The target is a ProQ/FinO family protein from Bradyrhizobium, possibly a single domain of it.

Target sequence: MAGNILPTLRERWPEVFCSPPRPLAIGIITQLHGELYPREHAPNWEFSAHGRALASALAIWCSQREYFEACVTPRAPRYSLNGEACGEVTEHQAAFARASLARLDGLRPPT

The site is a largely helical surface with adjoining loops, offering hydrophobic patches, charged side chains and exposed backbone. The binder is an antibody Fv, numbered sequentially along each chain.

Starting design: VH: QVQLKESGPGILQPSQTLSLTCSFSGFLDLYLGLPPSWIRQPSGKGLEWLAHISLDDEKYYNPSLKSRLKISKDTSNNQVFLKITSVDTADTATYYCVQLYFDYWGQGTSVTVSS VL: DIVLTQSPGSLAVSLGQRATISCRASESLYEYDDNFLHWYQQKPGQPPKLLIYRASDRASGIPDRFSGSGSRTDFTLTINPVEADDVATYYCQQNLGYRFTFGAGTKLEIK

Structure prediction before any mutation:
């Protein structure tokens, strides 16, 4: 059982899993898997216990208010595990972040 | 929070190309490298997996249909596309866009191939 | 490809009784310390819903009267006790390798 690995992610990559959060690079789960489980080469690793634990940790991290706040601006840079800018937040993604913040504040999304 | 919505032509004729679009809202699908999949179900029959695409653009197809299937994605618009060429009546089904990693299914889009 | 054979094709069970559904795979689904076999419930007019993943783990929100067991090639879904809301078709699904397949389904009815 991979368990809760979010503390491990924060310890190993503190400039990426930082406070306040920064937008994460698309595909970061694959980078994390390669770093944490370098001998696990299966094409279906996402469905393994390790893959599901990574997805769960990222879902928790990316569901924080502060993470949505980091993602509200279109073209905000995304960051890979080495701290380098890698991609950017799109307009659709920024709109989702703004809607998510409104929902957390108890506001109804605009129709 | 995560929503998947399929859209398609509803009705088309044999030999045409079926084009399907899956639109989603939410960060948990393409951002994390979680592969979307297409699955279909003829009325009153079982589920048939069709294709999926990974974040790094690796494409996987049901081998019995592989020559007719094309999957692609547009990450900036949160969309995944599936084309099925040379359709016939056996392609009549409900088509689902599915994020199996988080167990999210769209409501499905009904496609009828009629002569 | 990996063939999943479900049995029975249909069954009728009295309220409060136990229902047992079998899924047999043509090849072992055990790899990377996991069984890549999952169970779905589909009610009429609805998309399928995940019940059990990795042979025995309940999905979020699934009551403990649903349980999965088995390994490698022989898997069982047990519903105990059966309730009226359980009228549905149940599918097993494997995702070992790239080419996912489903069983033909088992239709559960109340006697």
């Amino acid at each position: 059982m991979a368990g809760n690995i979010l503390p491990t992610l924060r310890e190993r990559w503190p400039e990426v899993f930082c406070s306040p959060p920064r937008p994460l690079a698309i595909g970061i789960i694959t980078q994390l898997h390669g770093e944490l489980y370098p001998r696990e080469h299966a094409p279906n690793w996402e469905f393994s216990a390790h893959g599901r634990a990574l997805a769960s940790a990222l879902a928790i991290w990316c569901s924080q208010r502060e993470y949505f706040e980091a993602c509200v601006t279109p073209r905000a840079p995304r960051y890979s595990l080495n701290g380098e800018a890698c991609g950017e937040v799109t307009e659709h993604q920024a709109a989702f972040a703004r809607a998510s913040l409104a929902r957390l504040d108890g506001l109804r999304p605009p129709t | 929070q995560v929503q998947l919505k399929e859209s398609g032509p509803g009705i088309l004729q044999p030999s045409q190309t079926l084009s399907l679009t899956c639109s989603f809202s939410g960060f948990l699908d393409l951002y994390l490298g979680l592969p979307p999949s297409w699955i279909r179900q003829p009325s009153g029959k079982g589920l048939e997996w069709l294709a999926h695409i990974s974040l790094d653009d690796e494409k996987y197809y049901n081998p019995s249909l592989k020559s007719r299937l094309k999957i692609s994605k547009d990450t900036s618009n949160n969309q995944v596309f599936l084309k099925i060429t040379s359709v016939d009546t056996a392609d009549t089904a409900t088509y689902y866009c599915v994020q199996l990693y988080f167990d999210y299914w769209g409501q499905g889009t009904s496609v009828t191939v009629s002569s | 490809d990996i063939v999943l054979t479900q049995s029975p094709g249909s069954l009728a069970v009295s309220l409060g009784q136990r229902a047992t559904i079998s899924c047999r795979a043509s090849e072992s689904l055990y790899e990377y310390d996991d069984n890549f076999l999952h169970w779905y419930q589909q009610k009429p007019g609805q998309p399928p819903k995940l019940l059990i993943y990795r042979a025995s783990d309940r999905a979020s929100g699934i009551p403990d009267r649903f349980s999965g067991s088995g390994s490698r090639t022989d898997f069982t879904l047990t519903i105990n006790p059966v309730e009226a809301d359980d009228v549905a078709t149940y599918y097993c699904q494997q995702n070992l390798g790239y080419r996912f397949t489903f069983g033909a389904g088992t239709k559960l009815e109340i006697k």

Every structure and binding outcome here comes from computation, and nothing has been measured. Each mutant is made from and compared with the reference, the best design so far, which is initially the starting design.

## Mutant 1

What happens with heavy-chain F27W/L32W/Y101D and light-chain Y98W?

Result: Predicted binding is probably reduced. No reliable pose emerges, so the new contacts are unknown. Heavy-chain Y101 packs against target E46, F47 and A55 in the reference. A short, charged aspartate may replace it poorly, though the bulky tryptophans could also be responsible.

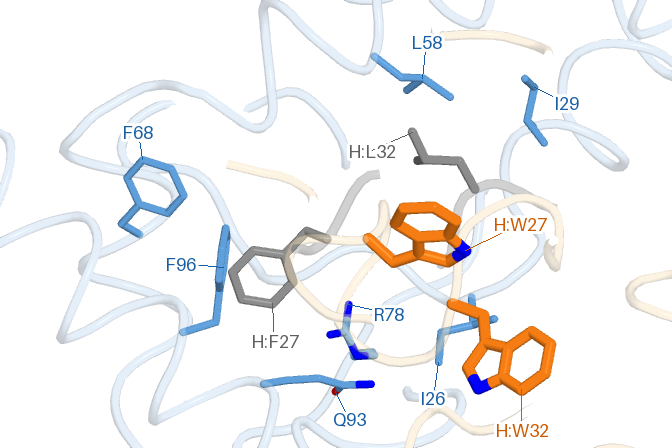
Heavy-chain L32W/F27W laid onto the reference pose near target I26, L58 and F96, with old side chains gray, new ones orange and target residues blue. The close-ups each come from a single predicted structure, whose polar contacts are dashed; the text counts only contacts that most of the models share.

## Mutant 2

How does heavy-chain L30Y/G33N/L34P/L55V fare?

Result: Computed binding stays about level. In a shifted pose, heavy-chain Y30 reaches target Y67 and C71, where leucine had no steady contact, and P34 meets target E46. Heavy-chain V55 gives up leucine's packing on target I26, so gains and losses may cancel.

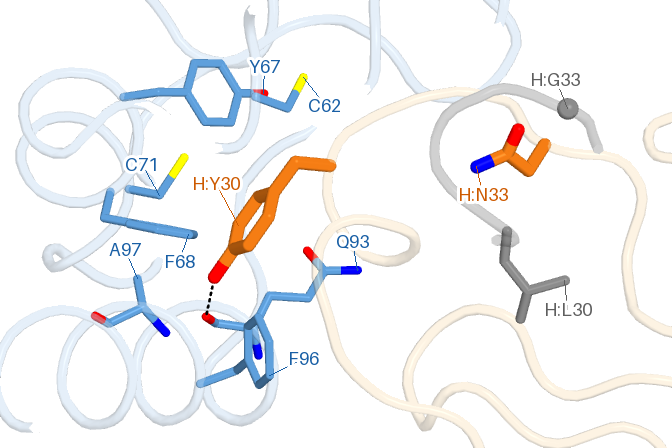
Heavy-chain L30Y/G33N near target Y67, C71 and F96, with the old binder laid onto the new pose.

## Mutant 3

What does heavy-chain L30P/L55R do?

Result: The pair is predicted to be harmless. The binder shifts, and heavy-chain P30 settles against target L24 and I28. Heavy-chain R55 trades packing on target I26 for a hydrogen bond to T30 and a salt bridge with E46. Exposed charge pairs compete with water, which may limit their value.

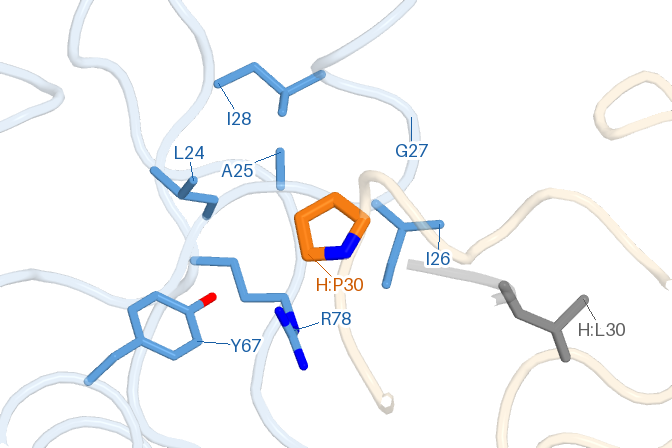
Heavy-chain L30P near target L24 and I28, with the old binder laid onto the new pose.

## Mutant 4

What about light-chain N95L/F100L, in CDR-L3?

Result: Predicted binding is essentially unchanged. Light-chain L95 still packs on target F47 but lacks the backbone hydrogen bond to N44, and L100 loses touch with F47. As the pose moves, heavy-chain L30 gains packing on target F68 and F96, perhaps compensating.

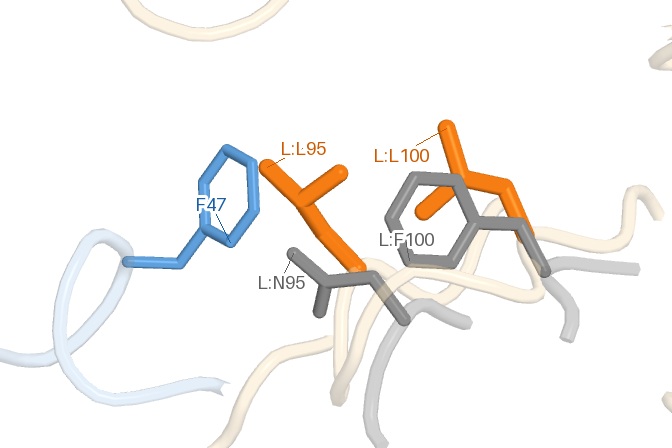
Light-chain N95L/F100L beside target F47.

## Mutant 5

Does heavy-chain L100F with light-chain R54K change anything?

Result: By the model, the mutant is about as likely to bind. Heavy-chain position 100 remains marginal, grazing target R52 instead of F47. Light-chain K54 keeps arginine's charge and its packing on target A49. Hydrogen bonds to target H92 and A49 disappear elsewhere without evident cost.

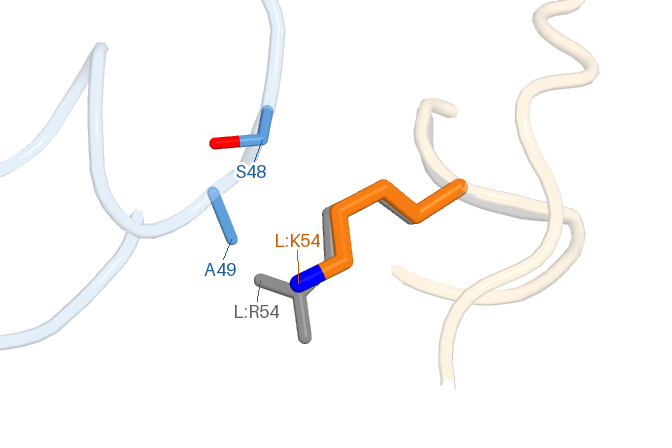
Light-chain R54K near target S48 and A49, with the old binder laid onto the new pose.

## Mutant 6

What follows from heavy-chain L32F/Y101T and light-chain Y32P/F100P?

Result: Computed binding hardly moves. Heavy-chain T101 loses tyrosine's broad packing, and light-chain P32 leaves target A42. Heavy-chain F32 and light-chain P100 retain target L58 and F47, respectively. In the shifted pose, heavy-chain H52 engages target E46 and F47, possibly covering for the missing tyrosine.

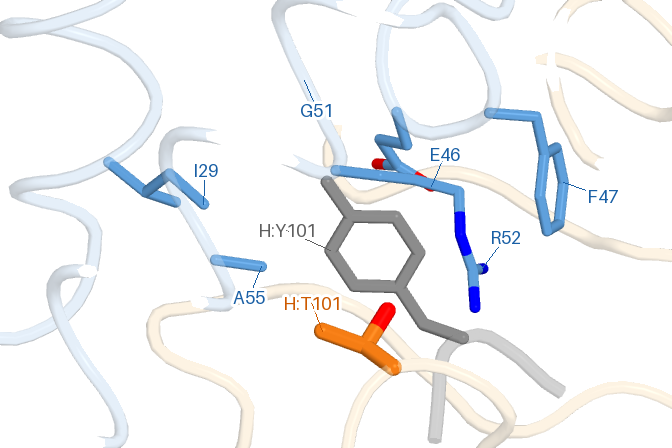
Heavy-chain Y101T among target E46, F47, R52 and A55.

## Mutant 7

What is the effect of heavy-chain L30F with light-chain N95V/G97K/Y98L?

Result: Predicted binding is improved, and this becomes the reference. The pose shifts, and heavy-chain F30 packs among target Y67, F68, C71, Q93, F96 and A97, with a backbone hydrogen bond to R78. Light-chain V95 and L98 keep target F47 and P43, while K97 makes no steady contact. Burying a ring in this largely hydrophobic patch plausibly helps, but it is not tested alone, and tyrosine there brought no gain in mutant 2.

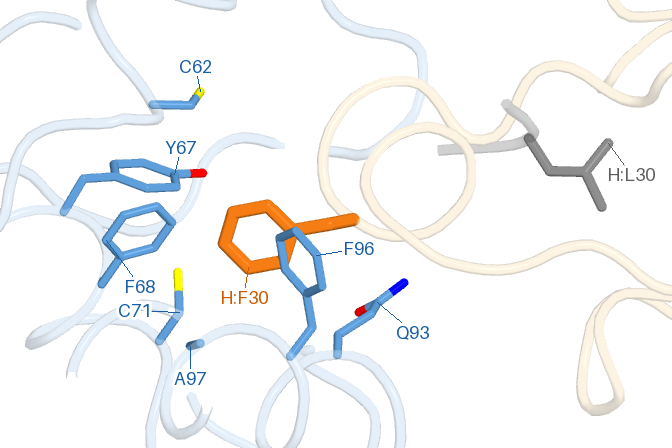
Heavy-chain L30F among target Y67, F68, C71 and F96, with the old binder laid onto the new pose.

## Mutant 8

How does heavy-chain D29K/Y31N/F102Y with light-chain Y32L compare?

Result: These substitutions are predicted to weaken binding. In the reference, heavy-chain D29 hydrogen-bonds to target Q93, while heavy-chain Y31 and light-chain Y32 bond to the backbone of target C62 and R39. Removing those side chains may cost anchors, and heavy-chain Y102 adds a hydroxyl near nonpolar target A55. Without a trustworthy pose, the cause stays uncertain.

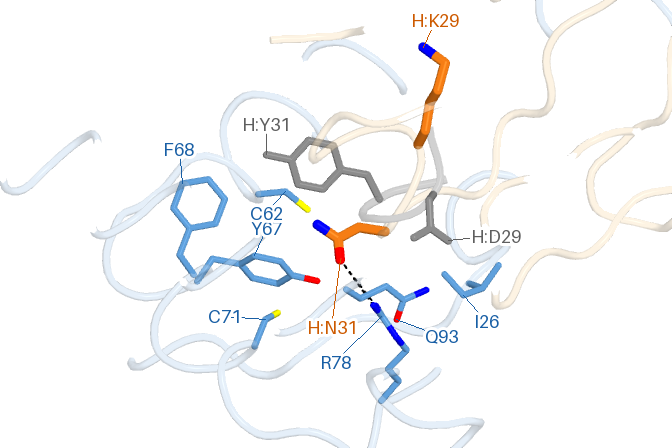
Heavy-chain Y31N/D29K near target C62, R78 and Q93.

## Mutant 9

What comes of heavy-chain G33S/P36S/L55S/Y101P?

Result: Computed binding goes up, making this the new reference. Heavy-chain S33 packs on target I26 and hydrogen-bonds to its backbone, where glycine only brushed it. Heavy-chain S55 leaves target I26 to hydrogen-bond with E46, while S36 has no steady contact. Heavy-chain P101 packs on target E46, F47 and R52, keeping the backbone bond to R52.

The pose shifts, drawing heavy-chain F30 away from target Y67, F68 and C71. Smaller side chains may permit a closer polar fit, though no substitution is isolated.

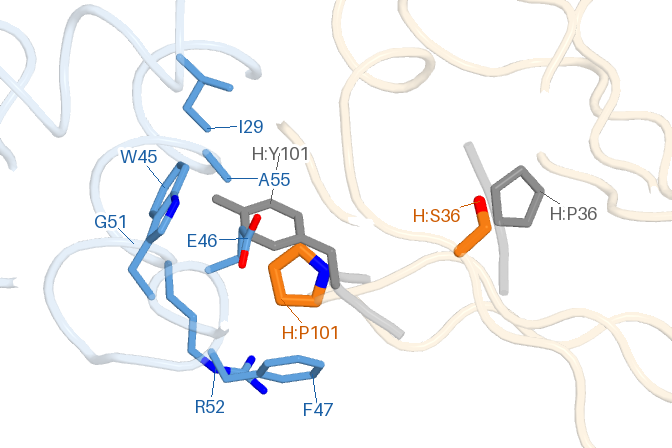
Heavy-chain Y101P/P36S with target E46, F47, R52 and A55.

## Mutant 10

What happens with heavy-chain S55V/D56E, in CDR-H2?

Result: The pair is predicted to be harmful. Heavy-chain V55 packs on target W45 and E46, and E56 newly reaches target T30, but serine's side-chain hydrogen bond to E46 is gone. Valine was tolerated in mutant 2, so any need for that hydroxyl seems specific to the present pose.

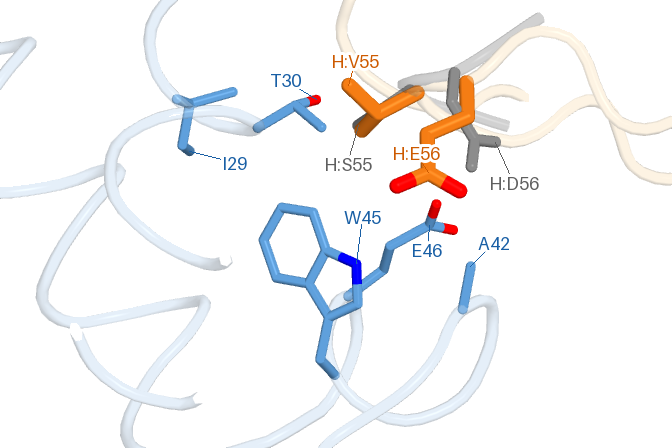
Heavy-chain S55V/D56E near target T30, W45 and E46.

## Mutant 11

What does heavy-chain G26R/S33K/S54V/F102L do?

Result: Predicted binding is reduced. Heavy-chain R26 packs on target F96 but sits near R103, where like charges may repel. Heavy-chain K33 lacks serine's bond to the target I26 backbone, and S55 loses a bond to target E46. Heavy-chain V54 makes no steady contact, while L102 still meets target A55.

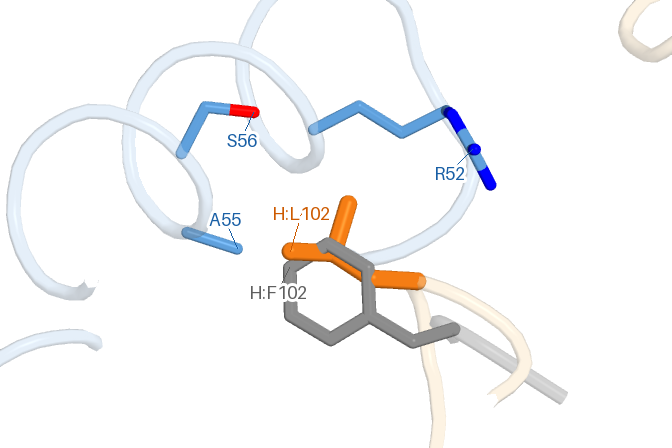
Heavy-chain F102L beside target R52, A55 and S56.

## Mutant 12

How does heavy-chain S33R/Y60Q/F102L with light-chain F36L fare?

Result: By the model, this mutant is far less likely to bind. Light-chain F36 packs on target F47 and S48, whereas leucine only skims them. Heavy-chain R33 loses the hydrogen bond to target I26, Q60 drops a faint contact with target P43, and L102 keeps target A55. Mutant 11 has similar changes at heavy-chain 33 and 102, so the lost light-chain ring may explain the steeper fall.

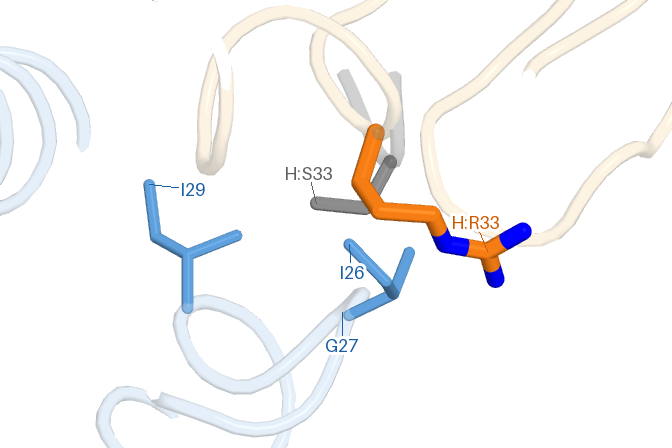
Heavy-chain S33R near target I26, G27 and I29.

## Mutant 13

What about heavy-chain F27K/S54H/F102I with light-chain F36N?

Result: Computed binding goes down sharply. Light-chain N36 abandons target F47 and S48, and heavy-chain I102 loses target A55. Heavy-chain K27 stays peripheral, while H54 gains packing and a hydrogen bond at target P43. That gain apparently cannot offset losses that include the phenylalanine contacts.

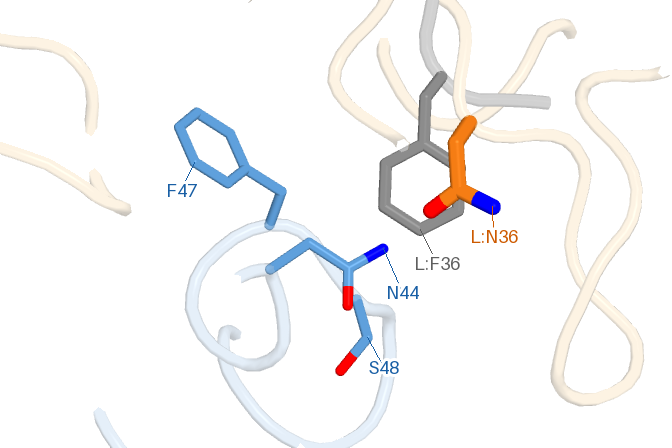
Light-chain F36N beside target N44, F47 and S48.

## Mutant 14

What is the effect of light-chain R54L/L96Y?

Result: The pair is predicted to strengthen binding and is carried forward as the reference. Light-chain L54 still packs on target A49, and Y96 keeps the backbone bond to target N44, so their own contacts do not explain the gain. It may be indirect: light-chain L98 now packs on target N44 and F47, and light-chain Y32 bonds to the target R39 backbone.

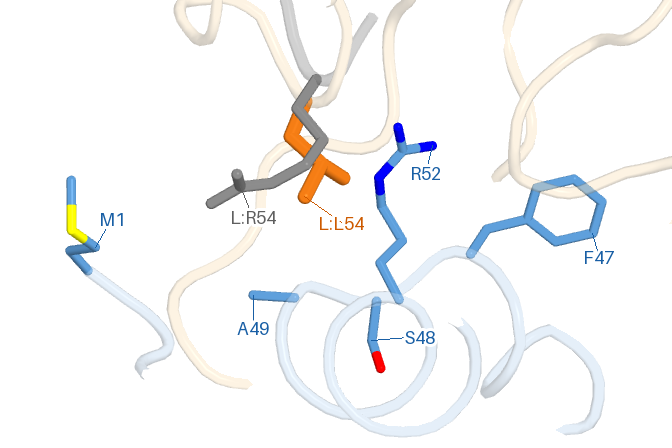
Light-chain R54L near target S48, A49 and R52.

## Mutant 15

What follows from heavy-chain S54N with light-chain L54R?

Result: Predicted binding is about the same. Heavy-chain N54 remains at the margin, near target P43 and E46, and the restored light-chain arginine packs on target A49 as leucine does. This hints that light-chain Y96 contributes more than L54 to the previous gain.

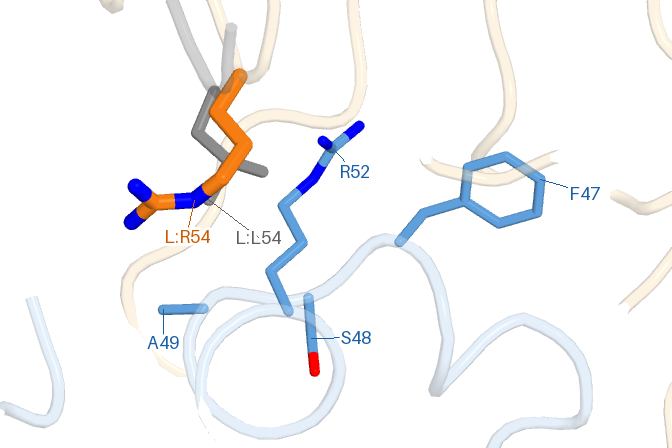
Light-chain L54R near target S48, A49 and R52.

## Mutant 16

What comes of light-chain F36L/L54Y?

Result: The pair is predicted to weaken binding greatly. Light-chain L36 loses the packing on target N44, F47 and S48, and Y54 contacts target S48 instead of A49. Light-chain L98 also releases target N44 and F47, and D34 loses its bond to target A49. Every mutant replacing light-chain F36 falls steeply, suggesting that its flat ring supports this patch, although it is never changed alone.

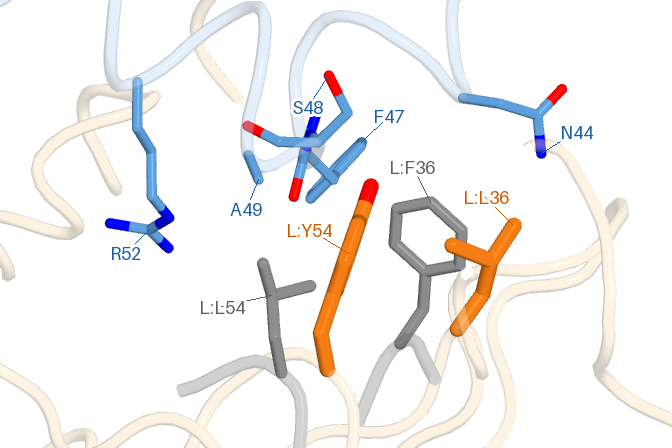
Light-chain L54Y/F36L near target N44, F47, S48 and A49.

## The resulting design

Mutant 14 is the best overall, with far better predicted binding than the start and a confidently modelled interface. It carries heavy-chain L30F/G33S/P36S/L55S/Y101P and light-chain R54L/N95V/L96Y/G97K/Y98L.

Final design: VH: QVQLKESGPGILQPSQTLSLTCSFSGFLDFYLSLPSSWIRQPSGKGLEWLAHISSDDEKYYNPSLKSRLKISKDTSNNQVFLKITSVDTADTATYYCVQLPFDYWGQGTSVTVSS VL: DIVLTQSPGSLAVSLGQRATISCRASESLYEYDDNFLHWYQQKPGQPPKLLIYLASDRASGIPDRFSGSGSRTDFTLTINPVEADDVATYYCQQVYKLRFTFGAGTKLEIK

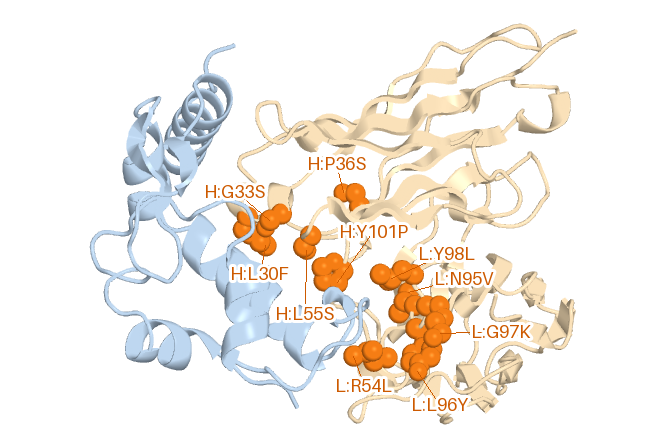
The final complex, with the target pale blue, the binder pale orange and side chains that differ from the start as orange spheres.

## What does this target want from a binder?

The predictions favor a hydrophobic cluster around target F47: light-chain F36 above all, with light-chain V95, L98 and F100 and heavy-chain L100 and P101. They also favor phenylalanines at heavy-chain 30, against target A55, L58, A59 and C62, and heavy-chain 102, against target A55 and S56.

Around that packing, the favored design has small serines at heavy-chain 33 and 55, facing target I26 and E46. Heavy-chain D29 pairs with target Y67 and R78, and light-chain V95 and Y96 make backbone bonds to target N44. Light-chain 54 accepts leucine or arginine.

Since the substitutions come in groups, the cautions are inferences. The predictions disfavor replacing light-chain F36 or heavy-chain F102, putting long basic side chains at heavy-chain 33, placing positive charge beside target R103, and trading the heavy-chain S55 hydroxyl for extra packing.